# Mutating a minibinder against a DUF222 domain-containing protein

The target is a DUF222 domain-containing protein from Microbacterium.

Target sequence: MNTTTPGNPDSIVARDHLEDVVDRLADVVDGLLKGHEEVSCMLEFDQAEALAEVLYAGHHADAAARLMHRWVLTEPDWNDDPEQAATARSWLAISVAPSELDDLDG

Starting binder: SESLRKLLNALIEIDKELKKPIIVEKKERRERKEGKSEEEAEEEAEQEYEERRLSKIMKKLSNLIKMVEKKLFILSILSKLQ

This is the structural model for those sequences.
């Protein structure tokens, strides 16, 4: 059967073990976001985005958006670089309403 | 620091999976060594794009692993000072 490939994340997840590992990663990240350890506060933008990209590739787009949202909320300088800010906003748009995004500038 | 250790372990496993060669078992195909069709060129472009995206992710992931390892090392030193 040769159906149209839905997108790049499906190609990455086609590996048997990768999906299981990304599922565990998503659980760990969500636990960190709820727990006392502020891993998001320790991440630079490039590191947070890499983590988000892995989560997105593993079909955890909501977890990726939550991670980036927490990073933006804990990083006071997130908006200093226009390219960085635009990228962060694109991740947040997956699960954050446009009006809520405007408040982050505020 | 148990949460950071769990994060590091998961990241290392993902890094290993992403570094494995992609071996896709495909149905038997008749292969003809002729010029590329427009459809084949489009498929190859998508494959190259996915490979470049994967390479960027792997580089960023490697940097993240180093940061988490450094953080765990610093925390280990601080715990020994008590």
């Amino acid at each position: 059967m040769n159906t149209t490939t839905p997108g790049n994340p499906d190609s990455i997840v086609a590996r048997d073990h990768l999906e299981d590992v990304v599922d565990r990663l998503a659980d760990v990240v969500d636990g960190l976001l709820k727990g006392h350890e502020e891993v998001s506060c320790m991440l630079e933008f490039d590191q947070a985005e890499a983590l988000a990209e892995v989560l997105y590739a593993g079909h955890h787009a909501d977890a990726a958006a939550r991670l980036m949202h927490r990073w933006v909320l804990t990083e006071p300088d997130w908006n200093d670089d226009p390219e960085q800010a635009a990228t962060a906003r694109s991740w947040l748009a997956i699960s954050v309403a446009p009006s809520e995004l405007d408040d982050l500038d505020g | 620091s148990e949460s950071l250790r769990k994060l590091l372990n998961a990241l290392i496993e993902i890094d290993k999976e992403l570094k494995k060669p992609i071996i896709v078992e495909k149905k038997e195909r008749r292969e003809r060594k002729e010029g590329k069709s427009e459809e084949e060129a489009e498929e190859e472009a998508e494959q190259e794009y996915e490979e470049r995206r994967l390479s960027k992710i792997m580089k960023k992931l490697s940097n993240l692993i180093k940061m988490v390892e450094k953080k765990l090392f610093i925390l280990s030193i601080l715990s020994k000072l008590q």

Every structure and outcome here is a computed prediction, and none has been tested by experiment.

1. If you try E43->R in the binder, what do you expect for binding? Essentially no predicted change, so the starting design remains the incumbent, the best so far. Position 43, in the binder's second helix, makes no lasting contact with the target with either charge. The binder shifts and its L7 leaves target V28, at no apparent cost.

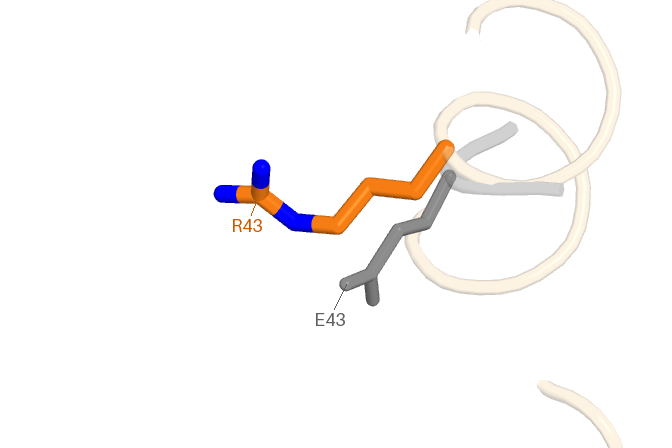
E43->R, with the old binder overlaid on the new pose and no target residue in range; close-ups show old side chains in gray, new ones in orange and target residues in blue. Here and below, any dashes link polar atoms that lie close in one sampled model; the text follows the consensus of the predictions, so the two can differ.

2. With I14->V, is binding to the target tightened or loosened? Tightened, the prediction says, and this variant becomes the incumbent. In the binder's first helix, I14 rests against target V21, V22, L25 and V54. Valine, a carbon shorter, keeps all but V54. The binder resettles, bringing its L7 against target L51, its E17 against target V21 and its K60 against target E53. The smaller side chain probably lets the surrounding surfaces fit more closely.

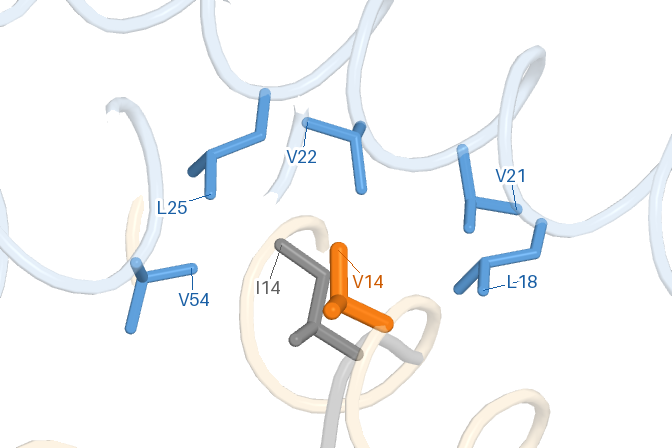
I14->V among target L18, V21, V22, L25 and V54.

3. Does K20->R make this binder stickier to the target? No, it is predicted to be about equally sticky, and the incumbent stands. Binder K20, in the first helix, has no steady partner on the target. Arginine keeps the positive charge and only grazes target D10 and A14, apparently too lightly to matter.

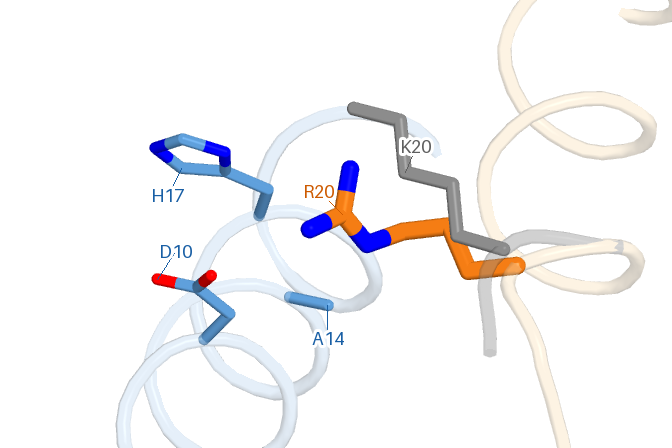
K20->R near target D10, A14 and H17.

4. What would you anticipate for binding from K71->V? A large predicted decline, so K71 stays. From the binder's second helix, this lysine lies against target M42 and hydrogen-bonds to its backbone. With valine, the binder cannot be placed reliably on the target. Valine's short side chain cannot donate a hydrogen bond and is less suited to a helix, either of which may contribute.

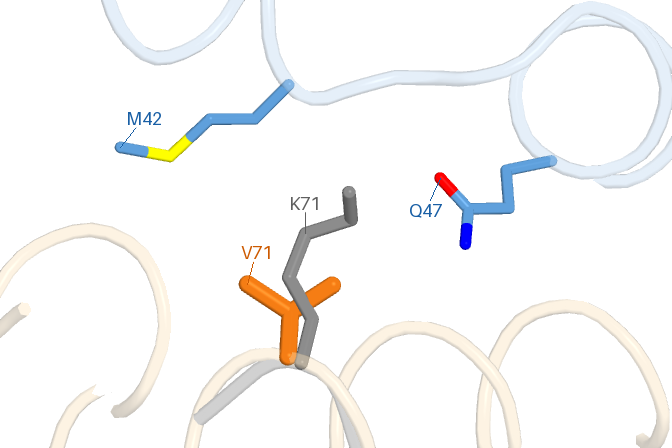
K71->V, overlaid on the earlier pose, with target M42 and Q47.

5. Does M67->F tighten or loosen the hold on the target? It tightens the modelled hold, and F67 joins V14 in the incumbent. Methionine at this second-helix position touches target Q47, whereas phenylalanine also covers target L43 and E44. As the pose adjusts, binder K71 loses its hydrogen bond to the backbone of target M42, and binder L75 leaves that same residue. The ring's broader packing seems to outweigh these losses.

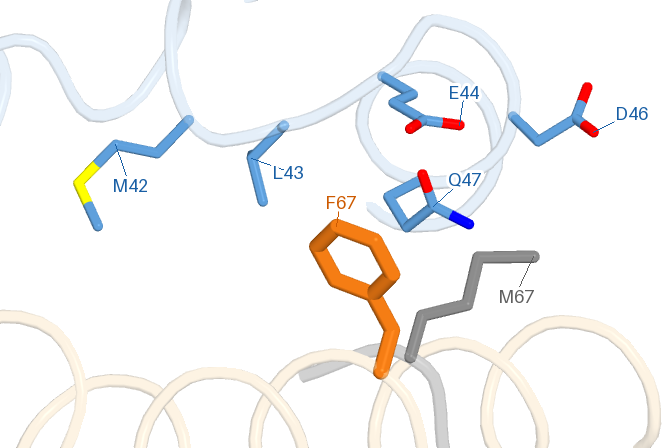
M67->F beside target M42, L43, E44, D46 and Q47.

6. Is the binder stickier with L7->F? No, it is computed to be less sticky, and L7 is kept. This first-helix leucine touches target L51, while phenylalanine also reaches target L25, V28, V29, L32 and V39. The binder moves, however. Its I57 gains target E53, but its L4, L61 and L64 lose target M42, V54 and L51, respectively. The ring may win its own contacts by wedging other parts of the interface apart.

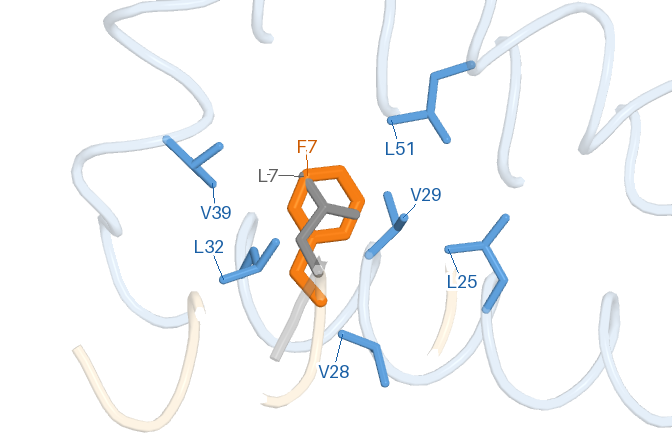
L7->F with target L25, V28, V29, L32, V39 and L51.

7. If the binder carries E46->K, what should happen to binding? Essentially nothing, by the prediction, and the mutation is not carried forward. Neither glutamate nor lysine at this second-helix position holds a contact with the target, which probably explains why reversing the charge matters so little.

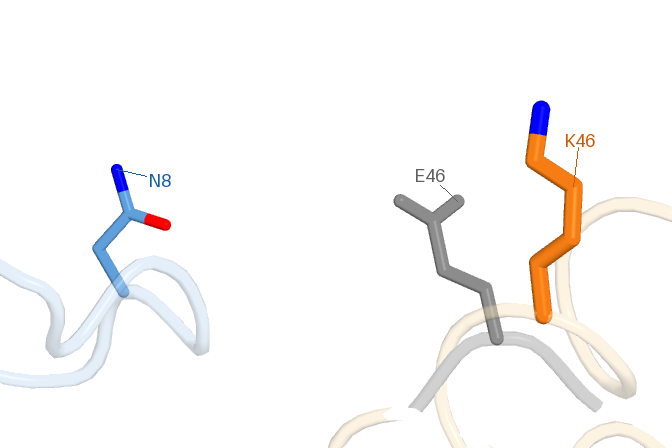
E46->K with target N8.

8. With R53->W, is binding tighter or looser? Looser, as modelled, so the incumbent is unchanged. Binder R53, in the second helix, only brushes target Y56 and A57, and tryptophan finds no steady partner. In the altered pose, binder L7 gains target V28, but binder K60 loses its salt bridge to target E49 and binder L61 leaves target V54. The cost seems to come indirectly, from accommodating the bulky ring.

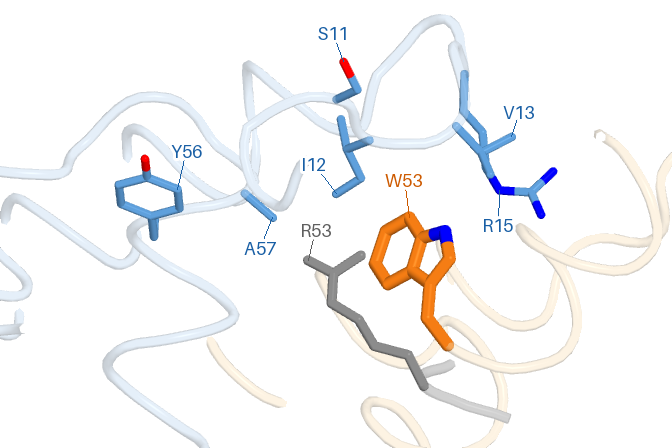
R53->W with target S11, I12, V13, R15, Y56 and A57.

9. Does K60->H make the binder stickier? No, less sticky in the prediction, and K60 stays. This second-helix lysine forms salt bridges with target E49 and E53 and lies against A50 and E53. Histidine, shorter and mostly uncharged, touches target D46 and A50 but makes neither bridge. The binder shifts, with its L4 gaining target V39, its L7 gaining target V28 and L32, and its L61 losing target V54. The added hydrophobic contacts apparently cannot replace the charge pairing.

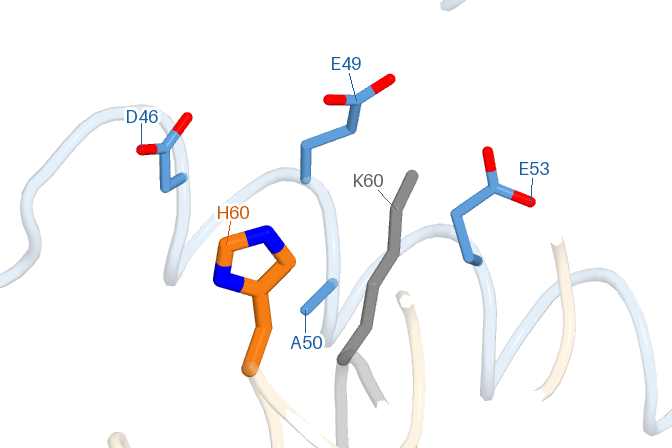
K60->H facing target D46, E49, A50 and E53.

10. What outcome for binding would you expect from L11->Q? A steep computed decline, so L11 is retained. This leucine in the binder's first helix sits against target L25. The glutamine variant yields no dependable arrangement of the complex, so its contacts are unknown. A likely reason is that a polar amide gives up water here without finding hydrogen-bond partners.

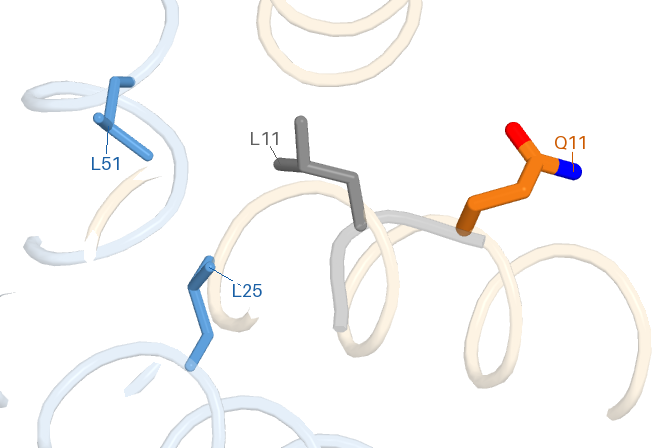
L11->Q, overlaid on the earlier pose, with target L25 and L51.

11. Is binding tightened or loosened by R53->K? Neither, going by the prediction, and the incumbent keeps R53. Lysine preserves the charge at this second-helix position but gives up arginine's faint touch on target Y56 and A57. That touch therefore seems dispensable, which suggests that tryptophan's problem is its bulk or its lack of charge.

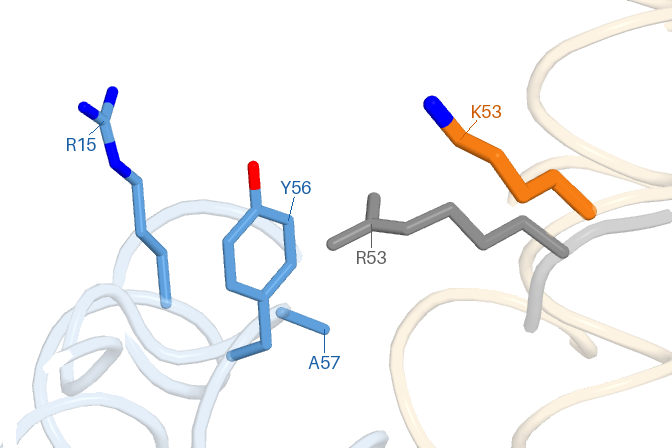
R53->K near target R15, Y56 and A57.

12. Does V14->E give a stickier binder? No, one predicted to be far less sticky, and V14 remains. From the first helix, valine nestles against target V21, V22 and L25, all hydrophobic. With glutamate, no trustworthy pose emerges. Burying a negative charge among side chains that cannot compensate for it is probably too costly.

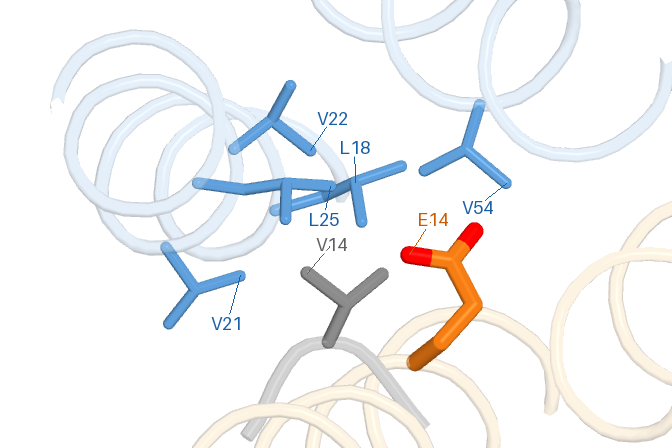
V14->E, overlaid on the earlier pose, with target L18, V21, V22, L25 and V54.

13. If you try L64->F, how do you expect binding to respond? With a large decline, according to the computation, so L64 is kept. This second-helix leucine meets target Q47 and L51. Phenylalanine retains both and adds target L43, but the binder moves. Its F67 loses target L43 and its L4 loses target M42, although its L7 gains target V28 and L32. The new ring may compete for space with F67, one helical turn away, though the contacts alone hardly explain so large a drop.

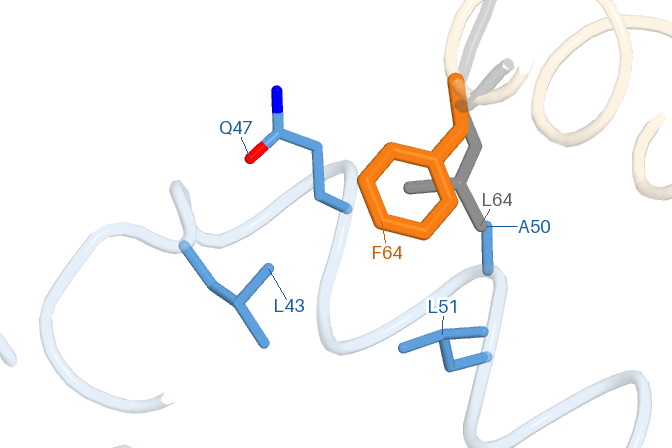
L64->F with target L43, Q47, A50 and L51.

14. With V14->W, does binding tighten or loosen? It is predicted to loosen greatly, and the incumbent again keeps V14. Valine's fit against target V21, V22 and L25 gives way to a complex with no reliable geometry. Tryptophan is hydrophobic, so size is the likely obstacle. Taken with isoleucine and glutamate, it suggests that this first-helix position needs a side chain that is both small and nonpolar.

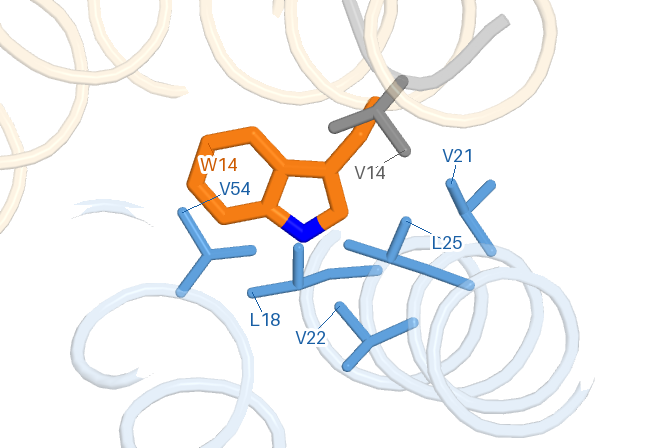
V14->W among target L18, V21, V22, L25 and V54.

15. Does P21->L make this binder stickier to the target? Yes, stickier as modelled, and the incumbent now carries V14, L21 and F67. Proline at this first-helix position has no lasting target contact, while leucine lies against target A14 and R15. Further along, binder V24 now meets target D10, and binder E28 hydrogen-bonds to the side chain and backbone of target S11. Leucine may help both through its own packing and by restoring the backbone NH that proline denies a helix.

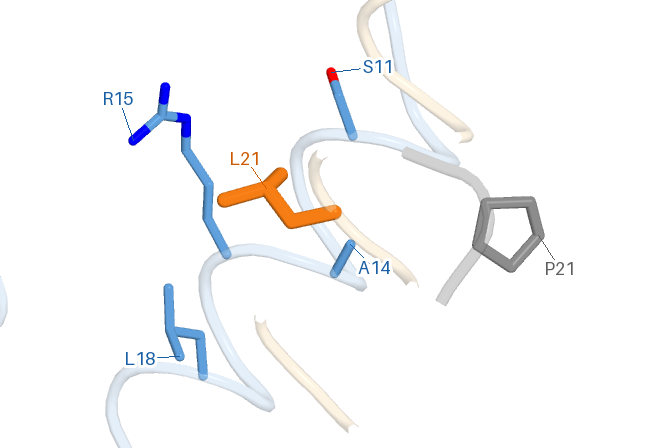
P21->L, with the old binder overlaid on the new pose, beside target S11, A14, R15 and L18.

16. What would you anticipate from E17->H in the binder? Essentially no change in computed binding, so E17 stays. Glutamate and histidine at this first-helix position both rest against target H17, L18 and V21. Covering that surface seems to matter more here than carrying a negative charge.

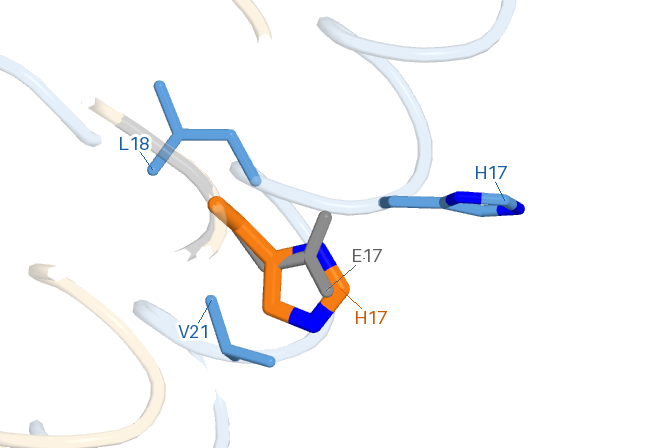
Binder E17->H with target H17, L18 and V21.

17. Does L11->D tighten binding or loosen it? It loosens predicted binding sharply, and the mutation is dropped. Where the first-helix leucine touches target L25, aspartate offers a short, charged side chain, and the binder's placement becomes uncertain. Glutamine fares similarly without a charge, so the shared cause is probably the loss of hydrophobic packing, against the target or within the binder itself.

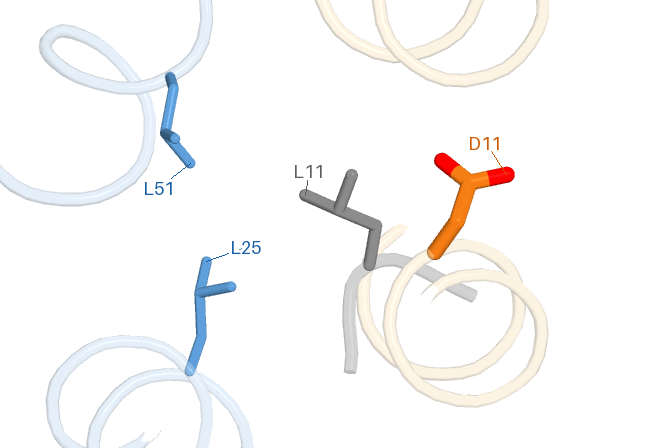
L11->D, overlaid on the earlier pose, with target L25 and L51.

18. Is the binder any stickier with E28->K? No, about equally sticky in the prediction, and the incumbent stands. Binder E28, in the first helix, hydrogen-bonds to target S11, whereas lysine only skims target N8 and S11. Meanwhile binder E25 picks up a hydrogen bond to target S11, and binder A10 meets target V28. These gains may offset the lost bonds.

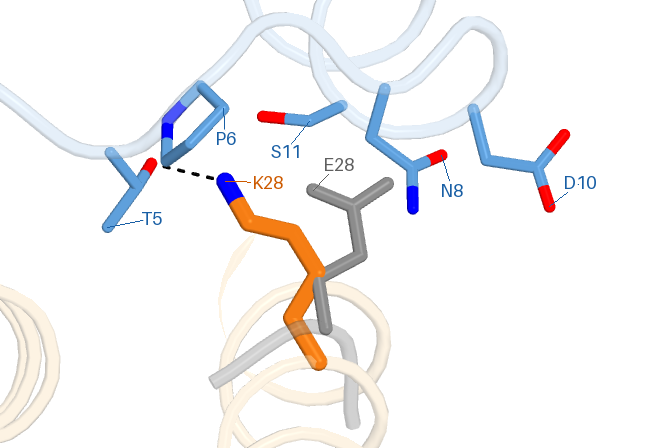
E28->K near target T5, P6, N8, D10 and S11.

The best design overall combines I14->V, M67->F and P21->L. It is predicted to bind far better than the starting design, and its interface is modelled with confidence.

Final binder: SESLRKLLNALIEVDKELKKLIIVEKKERRERKEGKSEEEAEEEAEQEYEERRLSKIMKKLSNLIKFVEKKLFILSILSKLQ

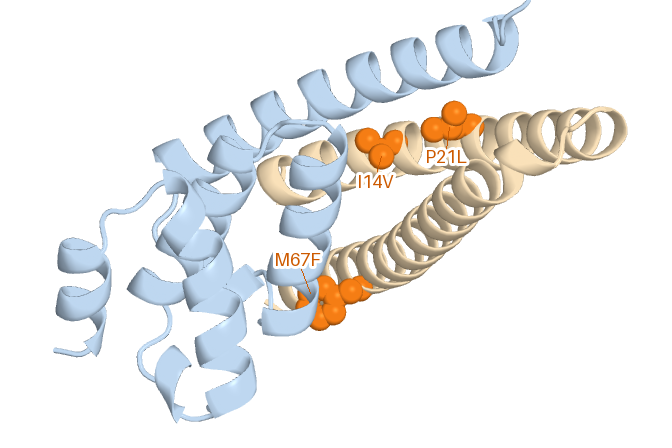
The final complex, with the target in pale blue, the binder in pale orange and the side chains changed from the start as orange spheres.

What does this target want from a binder? Along the binder's first helix, the predictions favor aliphatic side chains of the right size: leucine at 11 against target L25, compact valine at 14 against target V21, V22 and L25, and leucine in place of proline at 21 against target A14 and R15. On the second helix, they favor leucine at 64 against target Q47 and L51, and an aromatic ring at 67 across target L43, E44 and Q47. Lysines flank that pair. In the final complex, binder K60 pairs with target E49 and E53, while binder K71 lies on target M42 and hydrogen-bonds to the backbone of target C41.

The predictions are indifferent to the mutations tried at binder positions 17, 20, 28, 43 and 46, and to lysine at 53. They argue against polar side chains at 11, negative charge or bulk at 14, histidine at 60 and valine at 71. They also disfavor large rings at 7, 53 and 64, where the binder shifts and gives up contacts elsewhere in the interface.